# A helical minibinder against human thymidine kinase 2

The starting design was a 69-residue minibinder modelled with all three of its helices against human mitochondrial thymidine kinase 2. The structures and binding changes described here were computed, not measured.

Target sequence: VQRRAWPPDKEQEKEKKSVICVEGNIASGKTTCLEFFSNATDVEVLTEPVSKWRNVRGHNPLGLMYHDASRWGLTLQTYVQLTMLDRHTRPQVSSVRLMERSIHSARYIFVENLYRSGKMPEVDYVVLSEWFDWILRNMDVSVDLIVYLRTNPETCYQRLKKRCREEEKVIPLEYLEAIHHLHEEWLIKGSLFPMAAPVLVIEADHHMERMLELFEQNRDRILTPENRKHCP

Starting binder: GLTPAQKERDRKIFKEGNKLVAELDEEGPSEESMKKLKRLIENWELVDDEEDASDLFMILIYIIYKLNQ

Modelled complex:
Amino acid sequence: VQRRAWPPDKEQEKEKKSVICVEGNIASGKTTCLEFFSNATDVEVLTEPVSKWRNVRGHNPLGLMYHDASRWGLTLQTYVQLTMLDRHTRPQVSSVRLMERSIHSARYIFVENLYRSGKMPEVDYVVLSEWFDWILRNMDVSVDLIVYLRTNPETCYQRLKKRCREEEKVIPLEYLEAIHHLHEEWLIKGSLFPMAAPVLVIEADHHMERMLELFEQNRDRILTPENRKHCP
Amino acid sequence: GLTPAQKERDRKIFKEGNKLVAELDEEGPSEESMKKLKRLIENWELVDDEEDASDLFMILIYIIYKLNQ
Repeated sequence: VQRRAWPPDKEQEKEKKSVICVEGNIASGKTTCLEFFSNATDVEVLTEPVSKWRNVRGHNPLGLMYHDASRWGLTLQTYVQLTMLDRHTRPQVSSVRLMERSIHSARYIFVENLYRSGKMPEVDYVVLSEWFDWILRNMDVSVDLIVYLRTNPETCYQRLKKRCREEEKVIPLEYLEAIHHLHEEWLIKGSLFPMAAPVLVIEADHHMERMLELFEQNRDRILTPENRKHCP
Repeated sequence: GLTPAQKERDRKIFKEGNKLVAELDEEGPSEESMKKLKRLIENWELVDDEEDASDLFMILIYIIYKLNQ
């Protein structure tokens, strides 16, 4: 009995490249997760482009916003959107691109929080949303898997205190709670916004040793997500 | 890799930022706290640790918007 192997499909080989986004609150463990997988074969890690947000050709966007947030808020958020878009759309050499957050969370979590809290003018929110919608329709920002580091806000708060070596208050717990709520609505409940990809939830309230065990246990699920279905 | 001195400088800026944002959020602005905020905004460009810089960026946006109401 002779078995015949299917010849490899060139299009299926091209689709073996994958984009995975690690999502979660401040101090949820994203940096640890990215570092854990950074040594894996054929994985490229893209952190948030913070260096681009500090100084835009000599301009300090936070400094501009300090003087007039209504004037400069849209400017900053459109630049964040652009720099995240670049992370999604740049040519990929490695078989796996592991990204810290995404253009989706920039819109669904951070812009959304600013609007819901009454801080962002409605017209700015509408314009940012229109740009985001256009990007989704016209650019390839697809994600193959979202790894959600699901962490209670109190855990995030305590981790921040340890990181600051501070026994008293650090950032407002209320801010951490608001950001957490939006992650839950987006990635657990699936309300209001599309999830953009399958979601792997990792309960991330554990000590470091257990977190590393969870990352190892999920290595294959994270680094080799299922190919997207397509119709030839 | 960051040197130990760079890490300690970044930690101090991050700590100062977290405490200041908590103060501003809870108590509101004062002349002293607004001067501290301005210095922090100028100094955050010096933070080399990417996680500290990113987290600080997000909390600074939050407080700047809140205070500009």

Helix 1 lay along the target's L160 to E174 stretch, helix 2 leaned on target R54, L62 and Y66, and helix 3 set hydrophobic side chains between those regions. Each design was compared with its parent sequence, the best one up to that point.

## Helix 1 and the C-terminal end

The first design combined N to V at position 18 with A to W at position 22. N18 had touched target C164, V170 and I171, hydrogen bonding to the I171 backbone, while A22 grazed V170 and P172. Computationally, it bound comparably to the parent sequence. V18 kept target C164 and V170, and W22 reached K169, perhaps offsetting the lost bond.

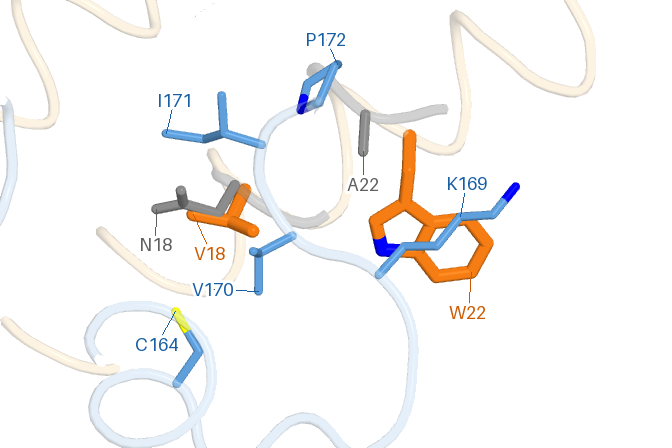
N to V at position 18 and A to W at position 22 near target K169, V170 and I171, with old side chains gray, new ones orange and target residues blue. Here and below, any dashes link polar atoms that lie close in one sampled model; a bond that most other predictions lack is treated as absent in the text.

Next came K to D at position 19 and N to H at position 68, where the old residues touched target E166 and A69, respectively. The pair was predicted to leave the binder equally potent. D19 put like charges together near target E166, possibly cancelling H68's hydrogen bonds to the target backbone at M65 and Y66.

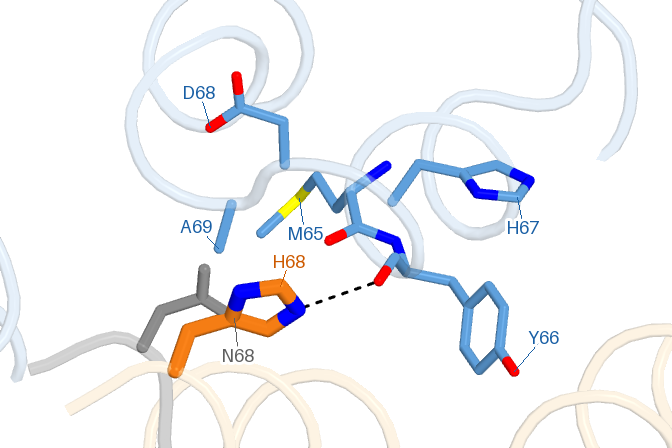
N to H at position 68, beside target M65, Y66 and A69.

Q to H at position 69 replaced a residue resting on target K119. This was a neutral change for predicted binding. H69 made a backbone-to-backbone hydrogen bond with target A69, which requires no particular side chain.

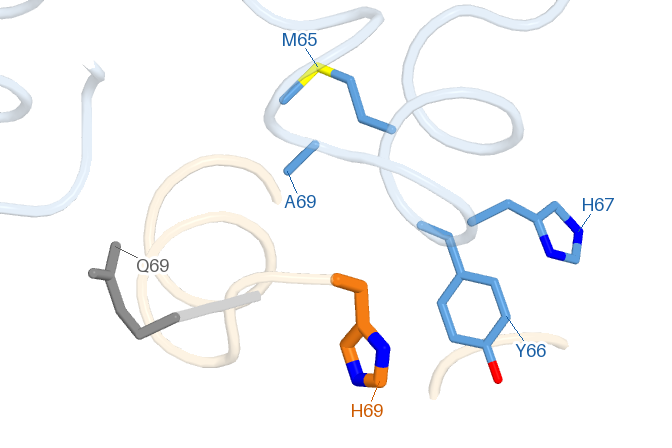
Q to H at position 69 near target A69, with the old binder superimposed on the new pose.

## Contacts around target R54, I171 and Y66

E to M at position 45 was paired with V to L at position 47. E45 had touched target R54 and hydrogen bonded to N60, while V47's backbone bonded to R54. Carrying both, the binder was severely impaired in modelled binding. L47 kept its bond, but M45 merely lay against target N55 and N60, and binder N18 lost its bond to I171. Neither mutation could be blamed individually.

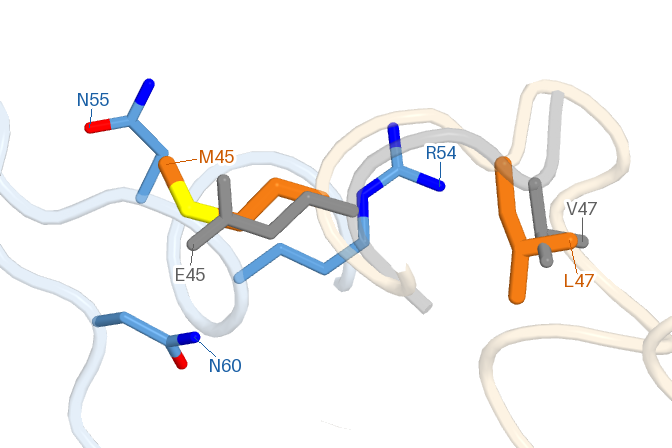
E to M at position 45 and V to L at position 47, with target R54, N55 and N60.

N to I at position 18 replaced the amide that bonded to target I171. Computed binding stayed level. I18 still touched target C164, V170 and I171, suggesting that packing could substitute for that bond.

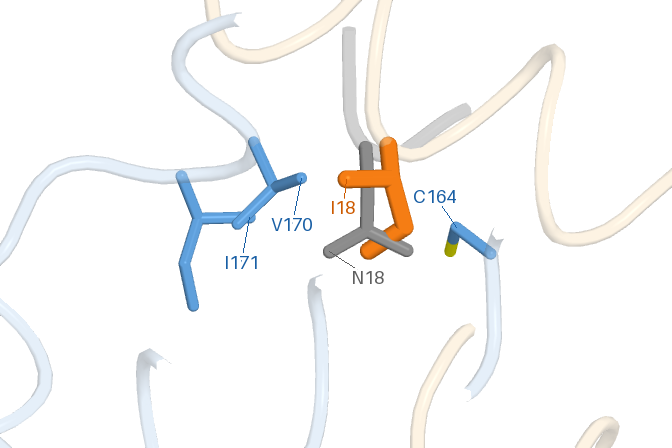
N to I at position 18, among target C164, V170 and I171.

I to G at position 64 removed a side chain lying against target M65 and Y66. Computationally, this design bound far less favorably than the parent sequence. G64 hardly reached either residue; glycine probably left hydrophobic surface uncovered and may have loosened the helix.

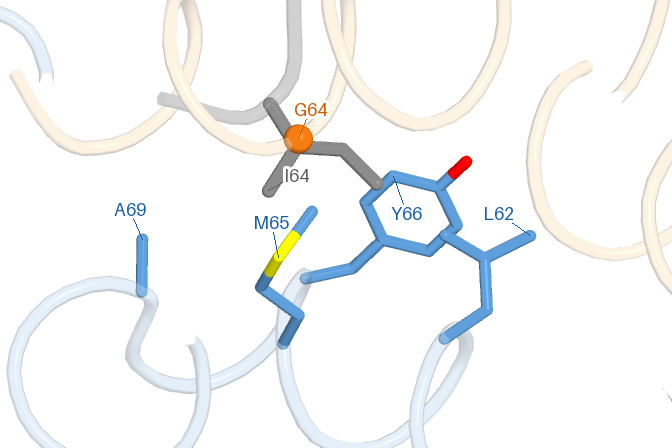
I to G at position 64, opposite target M65 and Y66.

E to A at position 45 removed the carboxylate bonded to target N60. The binder was predicted to remain equally potent. A45's backbone bonded to target R54, which also gained a salt bridge from binder D48. Losing the glutamate alone therefore seemed insufficient to explain the earlier double mutation at 45 and 47.

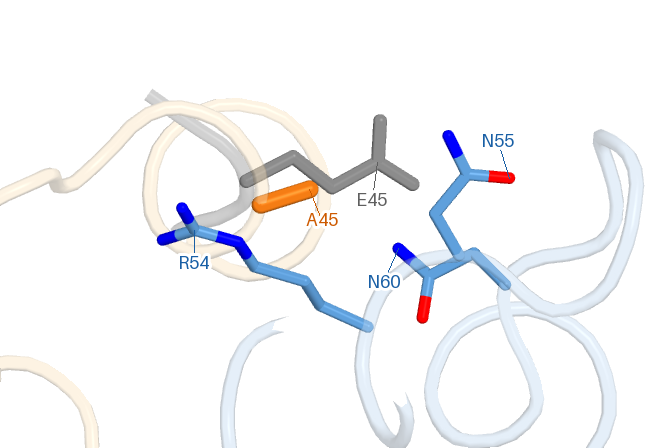
E to A at position 45, near target R54 and N60.

## The R163 region and the end of helix 3

K to A at position 15 came with D to M at position 52. K15 had touched target C164 and formed a salt bridge with E166; D52 formed one with target R163. Together they were a predicted improvement, and this became the parent sequence. A15 retained target C164, and M52 lay against R163. Both residues favor helices, and nonpolar packing may have served better than the charge pairs, but their contributions were not separated.

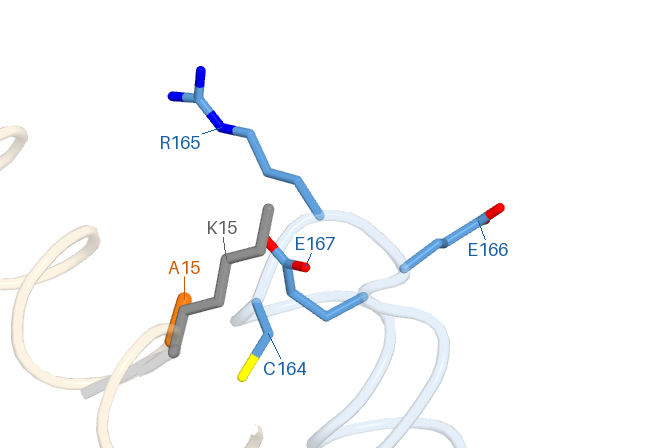
K to A at position 15, beside target C164 and E166.

K to Q at position 19 accompanied I to A at position 64. In this parent, K19 grazed target K169 and I64 touched target L62 and M65. The resulting binder was greatly impaired in modelled binding. Q19 remained peripheral, while A64 touched target M65 and Y66. Given the glycine result, lost bulk at position 64 was the likelier cause.

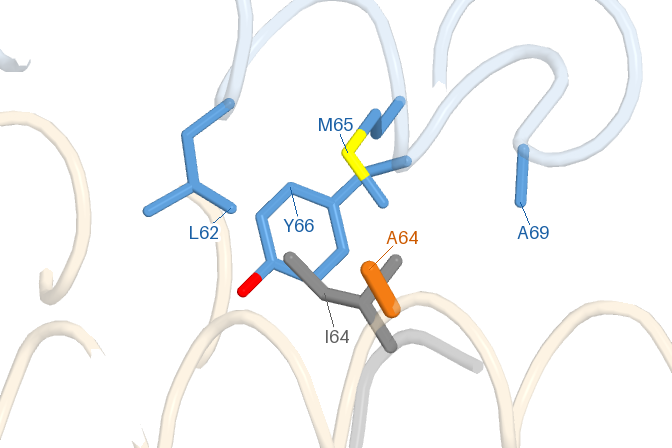
I to A at position 64, facing target L62, M65 and Y66.

Y to L at position 65 replaced a ring contacting target M65, A69, L114 and K119. Predicted binding held level, and tyrosine stayed. L65 met target L114, S117 and K119, apparently an even exchange.

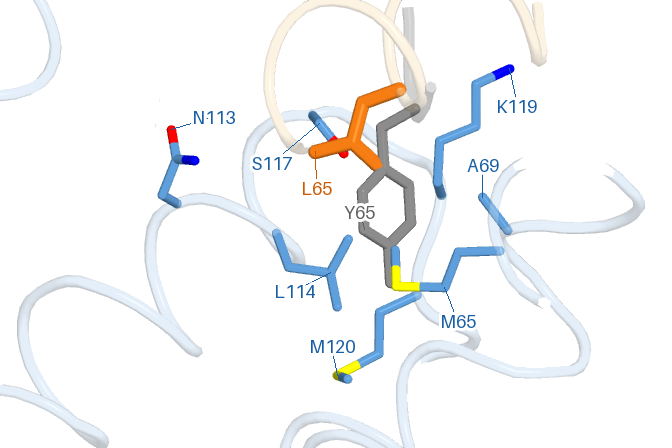
Y to L at position 65, near target L114, S117 and K119.

## Around target K169 and Y66

K to N at position 19 shortened the side chain that skimmed target K169. Computationally, the design bound slightly less favorably than the parent sequence. N19 bonded to the backbone of target K169, but binder F14 lost contact with R163 and C164, which may have outweighed the gain.

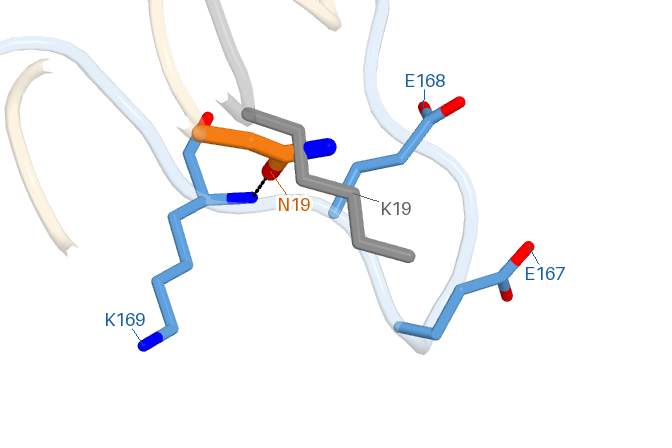
K to N at position 19, alongside target E167, E168 and K169.

L to G at position 37 removed a helix 2 side chain that rested on target Y66. The mutation was predicted to make the binder more potent and was carried forward. G37 scarcely met that tyrosine, so local contacts did not explain the gain. Binder V21 and D25 newly engaged target Y175, suggesting that the helices had settled differently.

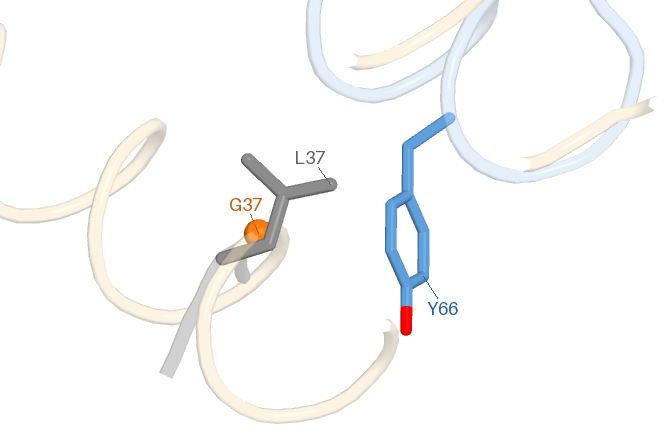
L to G at position 37, next to target Y66.

N to Q at position 68 lengthened an amide bonded to the target backbone at Y66 and A69. For computed binding, the change was neutral. Q68 added a bond to target M65 and contact with D68, but hydrogen bonds compete with water and may have brought little net benefit.

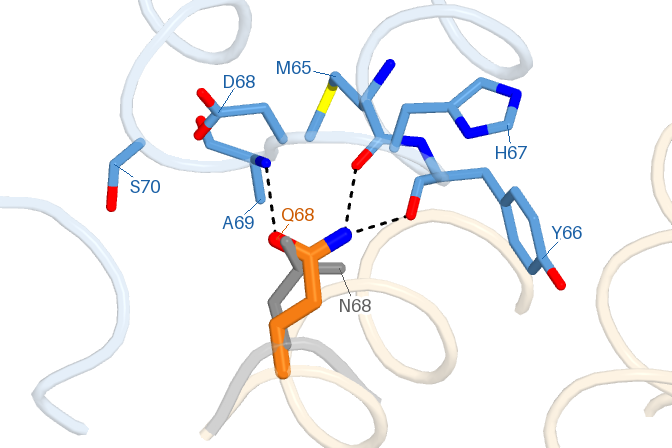
N to Q at position 68, with target M65, Y66, D68 and A69.

## The faces of helices 1 and 3

F to M at position 14 replaced a ring set against target L160, R163 and C164. Carrying methionine, the binder was much weaker in predicted binding. M14 retained only target C164; the flexible chain presumably could not cover the patch as the broad ring had.

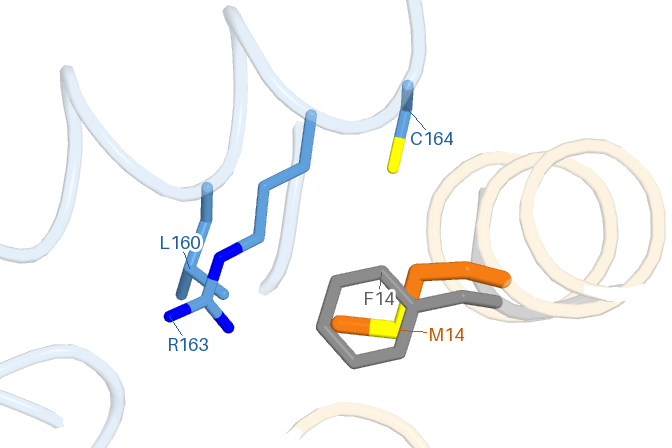
F to M at position 14, against target L160, R163 and C164.

K to R at position 19 again changed the lysine at the edge of target K169. Modelled binding stayed level. R19 formed a salt bridge with target E167, while binder V21 and D25 lost contacts with Y175, perhaps balancing it.

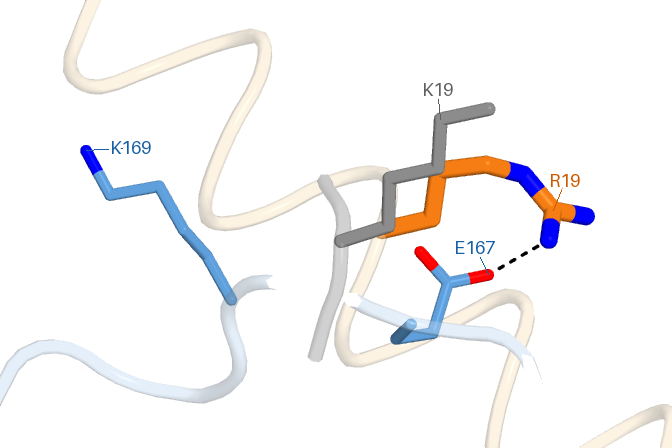
K to R at position 19, near target E167 and K169.

Y to L at position 65 was then tried in the parent containing G37, where the tyrosine still touched target M65, A69, L114 and K119. Introduced here, it improved predicted binding and was kept. L65 met target L114, S117 and K119 as before, so the difference probably lay elsewhere: binder F57 gained target F110, and M58 gained I179, although other helix 3 contacts were lost.

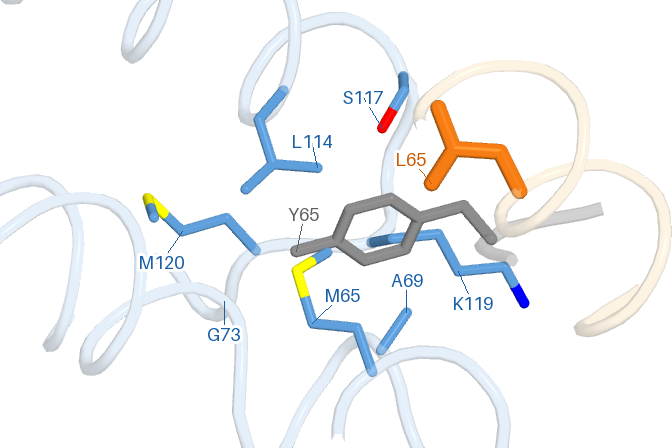
Y to L at position 65, among target M65, L114, S117 and K119.

M to Y at position 52 replaced the methionine lying against target R163. Computationally, this design bound about as well as the parent sequence, which was retained. Y52 only brushed the arginine, suggesting that close packing there was dispensable.

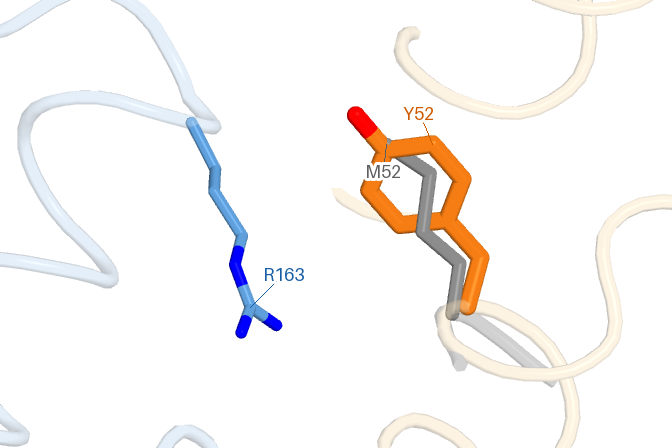
M to Y at position 52, beside target R163.

## The whole interface

The best design carried K to A at position 15, L to G at position 37, D to M at position 52 and Y to L at position 65. Its interface was confidently modelled, and its predicted binding was far better than the starting design's.

Final binder: GLTPAQKERDRKIFAEGNKLVAELDEEGPSEESMKKGKRLIENWELVDDEEMASDLFMILIYIILKLNQ

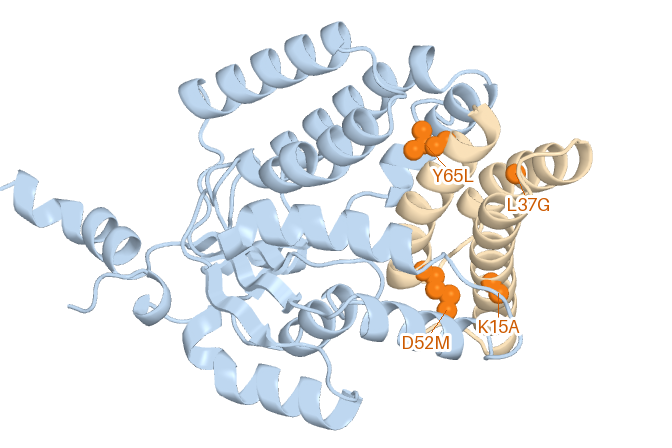
The final complex, with the target pale blue, the binder pale orange and side chains that differ from the start as orange spheres.

The predictions most clearly favored two hydrophobic anchors on the binder: an aromatic ring at position 14 against target L160, R163 and C164, and a bulky aliphatic residue at 64 against target L62, M65 and Y66. Every design that replaced either fared much worse. Binder W44, F57, M58 and Y62 also packed against the target, but were never varied.

Elsewhere in the binder, the models preferred alanine at 15 together with methionine or tyrosine at 52, glycine at 37 and, once that glycine was present, leucine at 65. Position 18 accepted an amide or a branched hydrophobic residue, and new polar contacts at 19, 68 and 69 brought no predicted gain. Besides trimming the anchors, the predictions argued against combining M45 with L47 and, mildly, against asparagine at 19.